The target was immunity protein 50 of a polymorphic toxin system from the Rhizobium/Agrobacterium group.

Target sequence: MGNYFQQKTDGHSPCDQTCFVQMTDITFDSENVSLEMGFLELDPNDQRSTRWSVRLGIKHSTGCFSYLATDVWFDTDMWDKFRIDLSSKEPKILKLLDMSEYFRFVIERTATCFEITIQLHEPIISQGTIRLEAHLKSDLDGPFLRNLGDAFGACPKFW

Starting minibinder: PSSPKVERELDRLEAEIEERGAGSVEEKEKIIFEQIDELRQEGDEEAQMAVRALYLVLAALNQ

Structure prediction before any mutation:
Amino acid sequence: MGNYFQQKTDGHSPCDQTCFVQMTDITFDSENVSLEMGFLELDPNDQRSTRWSVRLGIKHSTGCFSYLATDVWFDTDMWDKFRIDLSSKEPKILKLLDMSEYFRFVIERTATCFEITIQLHEPIISQGTIRLEAHLKSDLDGPFLRNLGDAFGACPKFW
Amino acid sequence: PSSPKVERELDRLEAEIEERGAGSVEEKEKIIFEQIDELRQEGDEEAQMAVRALYLVLAALNQ
Repeated sequence: MGNYFQQKTDGHSPCDQTCFVQMTDITFDSENVSLEMGFLELDPNDQRSTRWSVRLGIKHSTGCFSYLATDVWFDTDMWDKFRIDLSSKEPKILKLLDMSEYFRFVIERTATCFEITIQLHEPIISQGTIRLEAHLKSDLDGPFLRNLGDAFGACPKFW
Repeated sequence: PSSPKVERELDRLEAEIEERGAGSVEEKEKIIFEQIDELRQEGDEEAQMAVRALYLVLAALNQ
């Protein structure tokens, strides 16, 4: 038991094999935020739980930060609603939440702008919690929501 | 688009469905998931392309 790398090499080798050969299905890039998402698997038991890789990048004049999570699970109904809401001009609030709500992507239409929150929250680690957040505003007639809708619309439906 | 690997795996799926006499959606889905599990263990890019194609077949069965 002294080599914990050997403990990670089971028949599926979850993190050091094909799960890192990224087939990026959603690519979204803006001035301050990038989002890359790739479908990894569908739970065969319920056929409603999907696992994704999610890379959140934050870029600004004083630096950049990028974090890759490879175990983000979305319910298919939640995912489908978000995609539909992105193409619709009707909802005031659009939400994409993973099943544990560790990943949150929320867009709220106000009278003057879109208010956008992207969060990745790790609430249980040995020393506490890690939270990563971006809070943005975008013009109502700007390209942000349209480009995001295009990115999600281009993603194949694997369920 | 398809690679030769993807085409062979789709052919293999169809042959397995016929050999096992899988008539229902549920029976076909079981075969698809078994094939996905095998391919995920191969780990190369062509196997991953085949896995993704099999998920698209699965989605089509559920349309």

All structures, and all judgements of whether a mutation helped, hurt or preserved binding, were computed rather than measured.

## Candidate 1

With R52M/N62V, the modelled interface deteriorated sharply. In the binder's third helix, Arg52 had formed a salt bridge with target Asp25 and packed against Met23 and Phe158, while Asn62 had hydrogen-bonded to target Gln47. Neither hydrophobic replacement can make those polar interactions, which may explain why no reliable pose was found. The starting sequence remained the working design.

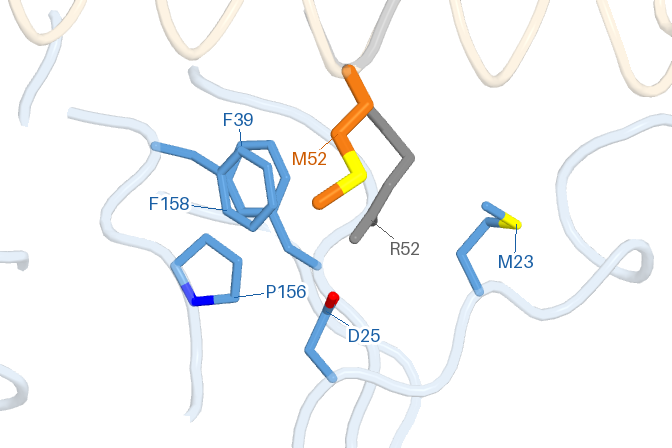
R52M laid onto the earlier pose, with the old side chain gray, the new one orange, and target residues including Met23, Asp25 and Phe158 blue. Throughout, dashed lines are the polar contacts of just the one model drawn; the description keeps to bonds found in a majority of the models.

## Candidate 2

F33Y/G43H made the modelled interface deteriorate and was dropped. Phe33, in the binder's second helix, had rested against Pro44 and Gln47 of a target loop, but tyrosine kept only Pro44. Histidine at binder loop position 43 added just a glancing contact with target Val21. The lost packing was a plausible cause, although neither mutation was tested alone.

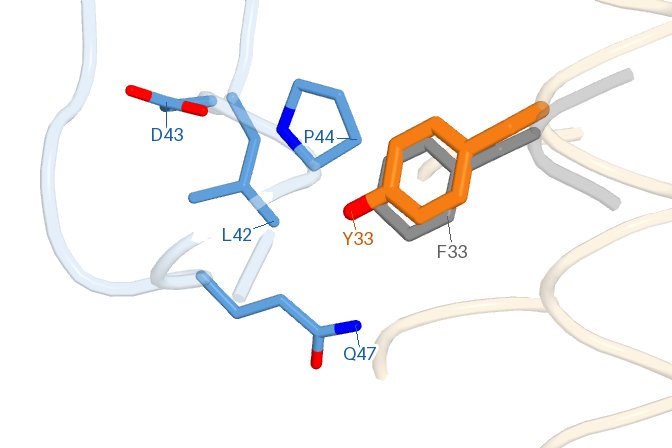
F33Y beside target Leu42, Pro44 and Gln47.

## Candidate 3

The modelled interface deteriorated severely under E45T/R52P/Y55K, all in the binder's third helix. Tyr55 had packed against target Phe39, Glu41, Leu42 and Phe158 and hydrogen-bonded to the Leu42 backbone, whereas Glu45 had only grazed target Val21. Lysine lacks the ring, and proline both removes the charge facing target Asp25 and tends to break helices. The candidate could not be placed with confidence and was discarded.

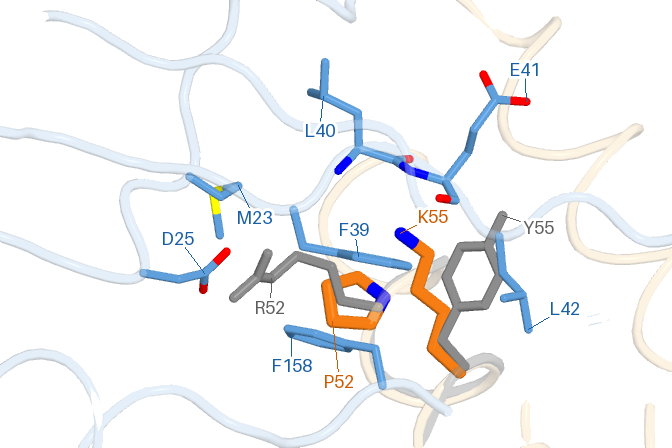
Y55K and R52P laid onto the earlier pose, near target Asp25, Phe39, Leu42 and Phe158.

## Candidate 4

Q48Y/L56Y/L58A was rejected after a large deterioration of the modelled interface. In the binder's third helix, Leu56 had packed against target Phe158, Leu58 had brushed target Leu42 and Gln47, and Gln48 had no consistent partner. Two bulky rings may have crowded this helix, but without a dependable pose the cause stayed open.

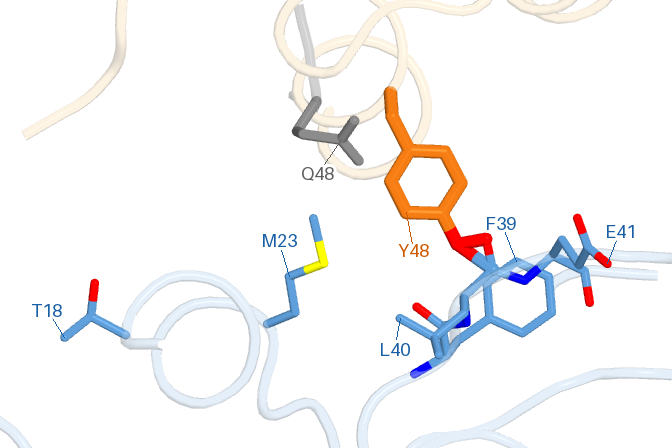
Q48Y near target Met23, Phe39 and Leu40.

## Candidate 5

For Q41N/L56Q/A59M, the modelled interface again deteriorated steeply, and the mutations were not kept. Binder Leu56 and Ala59 had lain against target Phe158, with Ala59 also reaching Trp159, while Gln41 in the second helix made no lasting contact. The new pose was uncertain. A polar glutamine may suit this aromatic patch poorly, and methionine may be too long for the space alanine occupied.

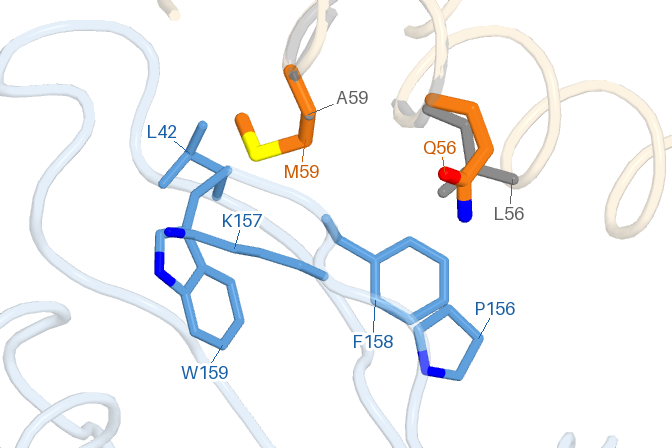
A59M and L56Q laid onto the earlier pose, beside target Phe158 and Trp159.

## Candidate 6

R40L/Q41D/Y55L caused the modelled interface to deteriorate greatly and was set aside. Arg40, in the binder's second helix, had packed and formed a salt bridge with target Glu41, despite the nearby positive charge of target Arg51. The leucines removed both this pairing and the ring and hydroxyl of binder Tyr55. No credible pose remained, and either loss could have contributed.

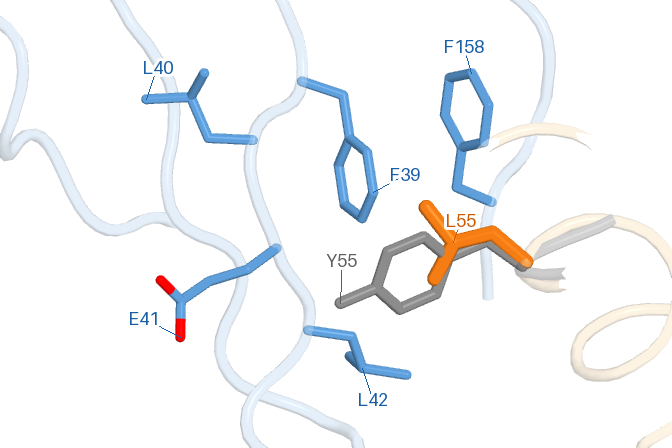
Y55L laid onto the earlier pose, among target Phe39, Glu41, Leu42 and Phe158.

## Candidate 7

With N62K, the modelled interface improved. Near the end of the binder's third helix, lysine preserved the asparagine's hydrogen bond to target Gln47 and also packed against that residue. Its longer, flexible chain probably let it lie along the glutamine while still donating a hydrogen bond. This candidate became the working design.

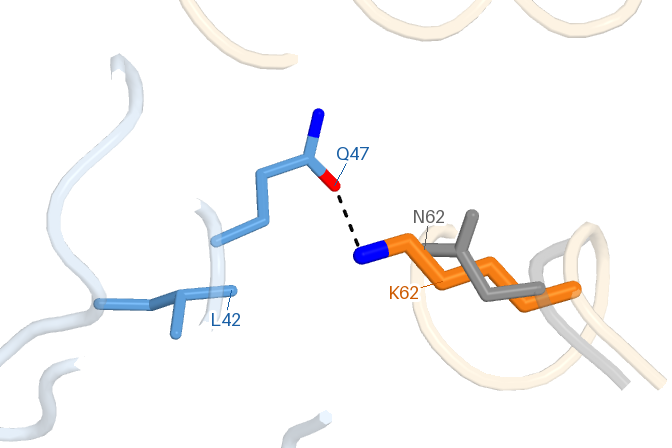
N62K beside target Leu42 and Gln47.

## Candidate 8

The modelled interface deteriorated markedly with E29Q/R40K/Y55I, which was not carried forward. In the binder's second helix, Gln29 lost the hydrogen bond that glutamate had made to target Gln47, while Lys40 kept the salt bridge to target Glu41 but not the packing. Binder Ile55 still met target Phe39 and Phe158 but lost Glu41 and Leu42, including the backbone hydrogen bond. All three sites gave something up, so none could be singled out.

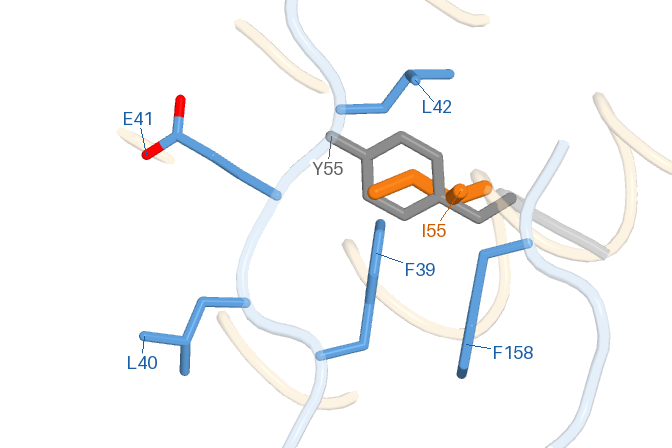
Y55I among target Phe39, Glu41, Leu42 and Phe158.

## Candidate 9

Y55F alone made the modelled interface deteriorate sharply, so tyrosine stayed. The binder's phenylalanine packed against the same target residues, but without a hydroxyl it could not hydrogen-bond to the Leu42 backbone, and the pose shifted. This suggested that the bond holds the binder in register against the target strand, something ring packing alone did not achieve.

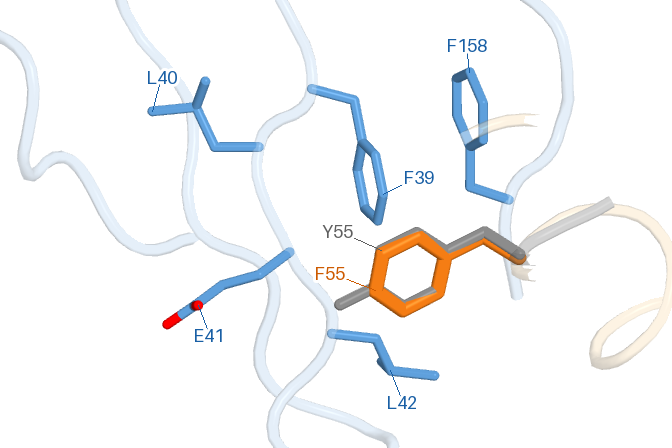
Y55F among target Phe39, Glu41, Leu42 and Phe158.

## Candidate 10

R52K/Y55R/K62R produced a large deterioration in the modelled interface and was discarded. No trustworthy pose emerged. The exchanges at binder positions 52 and 62 conserved the positive charges facing target Asp25 and Gln47, whereas Arg55 put a charge where a ring had met largely hydrophobic target residues. Given the result for Y55F, losing the tyrosine was the likeliest explanation.

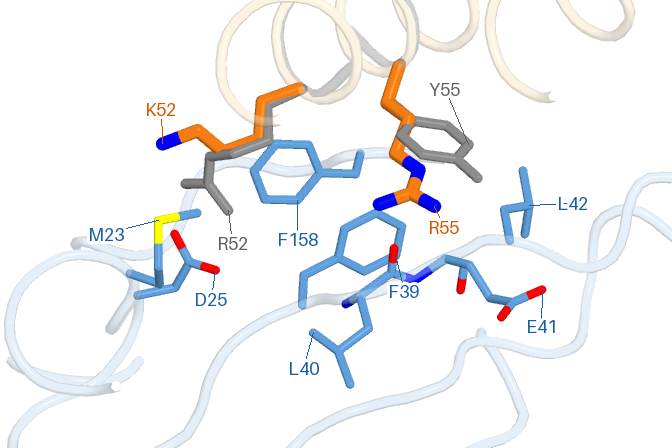
Y55R and R52K laid onto the earlier pose, near target Asp25, Phe39, Leu42 and Phe158.

## Candidate 11

The modelled interface improved with V25L/R52K, and both mutations entered the working design. Binder Lys52 retained the salt bridge to target Asp25 and the packing on Phe158, and it hydrogen-bonded to the backbone of Met23, against which arginine had packed. Binder Glu45 also gained packing on target Met23. Lysine's compact charged tip may fit this site better, but an indirect contribution from Leu25, in the binder's second helix and not engaged with the target, could not be excluded.

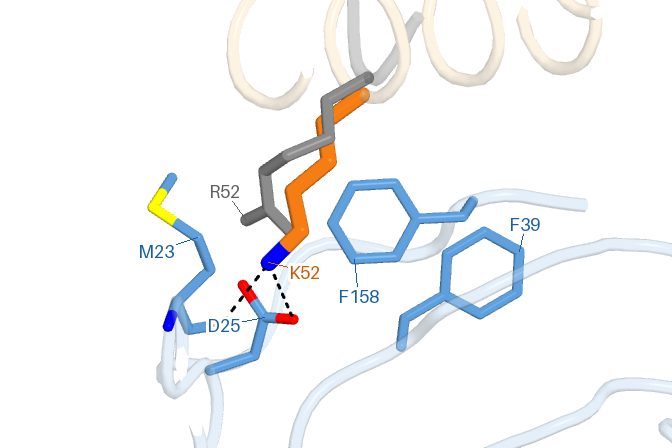
R52K beside target Met23, Asp25 and Phe158.

## Candidate 12

Under F33Y/Y55F/K62E, the modelled interface deteriorated severely, leaving the working design unchanged. The binder had no well-defined placement. Y55F had already been damaging alone and may have sufficed here. In addition, Tyr33 altered the binder ring lying on target Pro44, and Glu62 replaced a hydrogen-bond donor to target Gln47 with an acceptor of opposite charge.

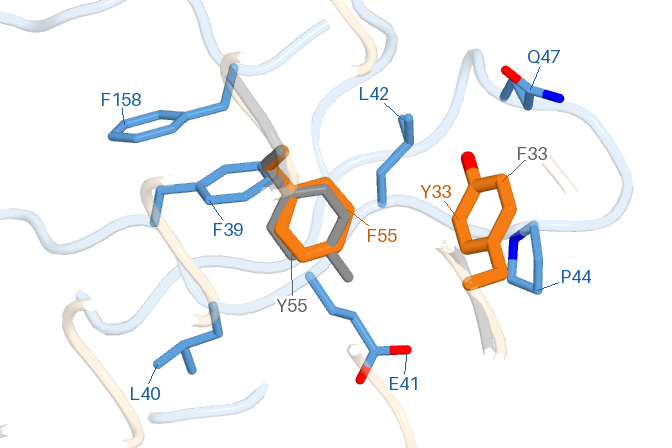
Y55F and F33Y laid onto the earlier pose, near target Leu42, Pro44, Gln47 and Phe158.

## Candidate 13

D44T/Q48M/V51I improved the modelled interface and was adopted in full. In the binder's third helix, Gln48 had by now come to pack against target Met23, and methionine extended that packing to Leu40. Binder Arg40 exchanged its salt bridge with target Glu41 for a hydrogen bond to the Leu40 backbone. A flexible hydrophobic chain plausibly suited Met23 and Leu40, although binder Thr44 in the loop and Ile51 in the helix may have helped without steadily touching the target.

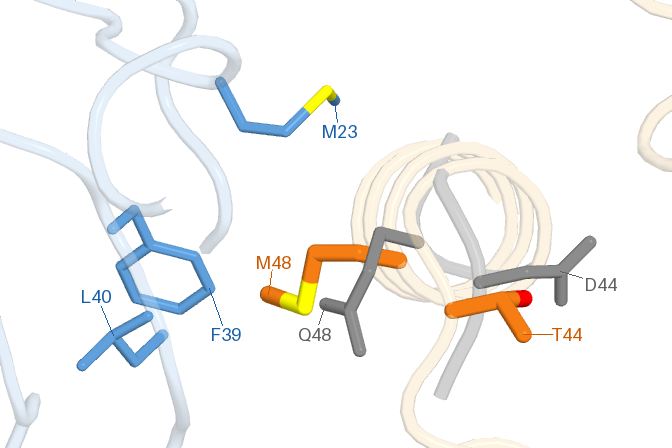
Q48M and D44T with target Met23, Phe39 and Leu40.

## Candidate 14

P1Y left the modelled interface essentially unchanged and was not retained. Neither proline nor tyrosine at the binder's amino terminus made persistent contact with the target, so the added ring apparently had nothing to engage.

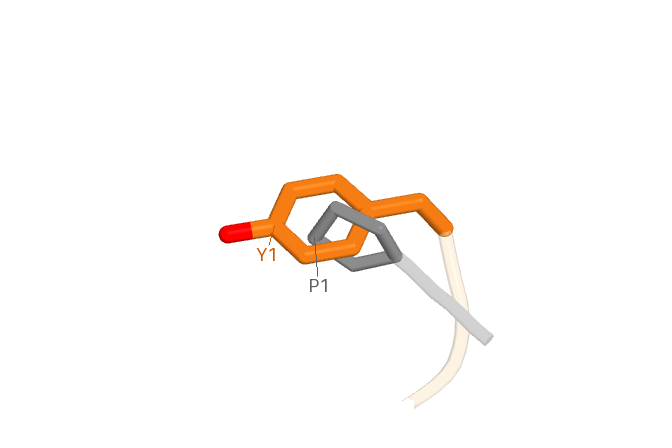
P1Y, with no target residue close enough to be drawn.

## Candidate 15

With F33W/E45V/K62Q, the modelled interface deteriorated, and the working design stood. Binder Trp33 added target Leu42 to its contacts with Pro44 and Gln47, Val45 packed against target Cys19 and Met23, and Gln62 kept the hydrogen bond to target Gln47. However, binder Glu29 lost its own hydrogen bond to Gln47, perhaps disturbed by the larger ring one helical turn away. The extra packing did not yield a net gain.

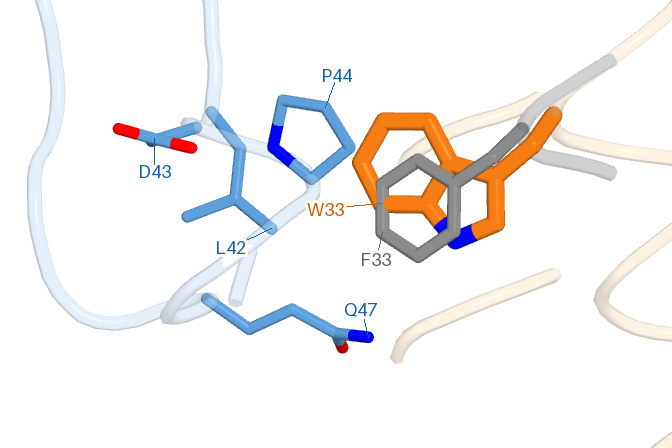
F33W beside target Leu42, Pro44 and Gln47.

## Candidate 16

E29I/E45R/K62L led to a steep deterioration of the modelled interface and was rejected. Binder Glu29 and Lys62 had both hydrogen-bonded to target Gln47, which isoleucine and leucine side chains cannot do. The third mutation reversed the charge of binder Glu45, which had only skimmed target Gln22 and Met23. No convincing pose was obtained, possibly because Gln47 had lost both polar partners.

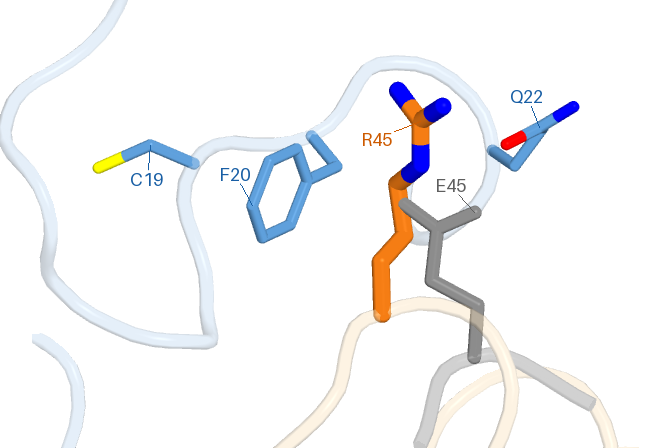
E45R near target Cys19, Phe20 and Gln22.

## Candidate 17

The modelled interface held about level with P1Y/S24T/I31V, and the mutations were not taken up. They lay at the binder's amino terminus, in a loop and in the second helix, respectively. None of these positions contacted the target consistently before or after, in keeping with the neutral result.

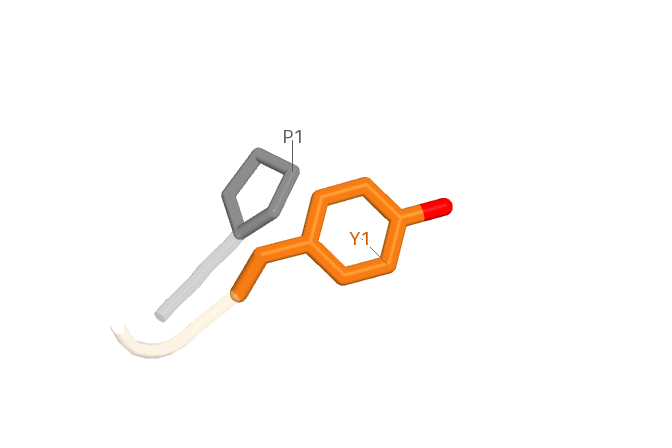
P1Y, shown without target residues because none lies near enough.

## Candidate 18

E45R on its own made no appreciable difference to the modelled interface, so glutamate was kept. Like its predecessor, binder Arg45 only brushed target Gln22 and Met23. This tolerance of a charge reversal suggested that the deterioration in candidate 16 came mainly from E29I, K62L or both.

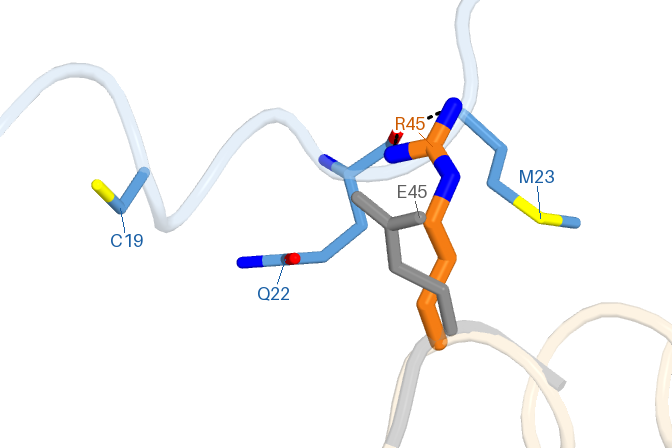
E45R near target Cys19, Gln22 and Met23.

## Candidate 19

With Y55K, the modelled interface deteriorated drastically, and the mutation was discarded. The binder could no longer be positioned reliably. Lysine can donate a hydrogen bond, but it probably could not reproduce a rigid ring that covered target Phe39, Glu41, Leu42 and Phe158 while directing a hydroxyl at the Leu42 backbone.

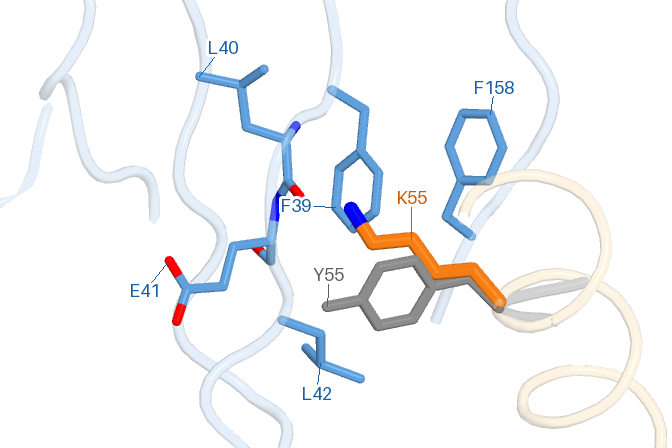
Y55K laid onto the earlier pose, among target Phe39, Glu41, Leu42 and Phe158.

## Final design and target preferences

Candidate 13 was the best design overall, carrying V25L/D44T/Q48M/V51I/R52K/N62K. Its interface was confidently predicted and, as modelled, much improved over the start.

Final sequence: PSSPKVERELDRLEAEIEERGAGSLEEKEKIIFEQIDELRQEGTEEAMMAIKALYLVLAALKQ

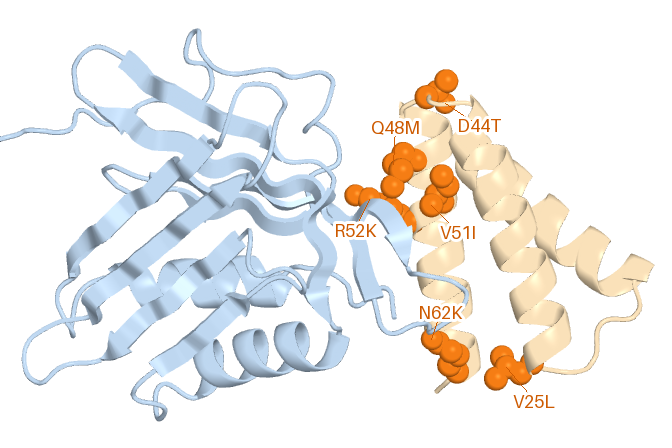
The final complex, with the target pale blue, the binder pale orange and side chains that differ from the start as orange spheres.

The predictions most clearly favored tyrosine at binder position 55, with its ring against target Phe39, Glu41, Leu42 and Phe158 and its hydroxyl bonded to the Leu42 backbone. Every candidate that replaced it fared far worse, including those with phenylalanine or lysine as the only change.

On the same helix, they favored a positive charge at position 52 for target Asp25, with lysine also reaching the Met23 backbone. Binder Met48 and Met49 supplied hydrophobic cover for target Met23, with Met48 extending to Leu40. Binder Leu56 and the small Ala59 met target Phe158 and Trp159, respectively.

Around target Gln47, the favored arrangement was hydrogen bonding from binder Glu29 and Lys62, with Phe33 packed against Gln47 and Pro44. Binder Arg40 contributed packing on target Glu41 and a hydrogen bond to the Leu40 backbone. The binder's amino terminus and position 45 tolerated the single changes tried, without predicted benefit.

Beyond preserving binder Tyr55, the predictions favored avoiding an uncharged residue or proline at 52, hydrophobic residues at 29 and 62, larger rings at 33, and bulkier or polar replacements at 56 and 59. These further cautions came from combined mutations and are less certain than the preference for tyrosine.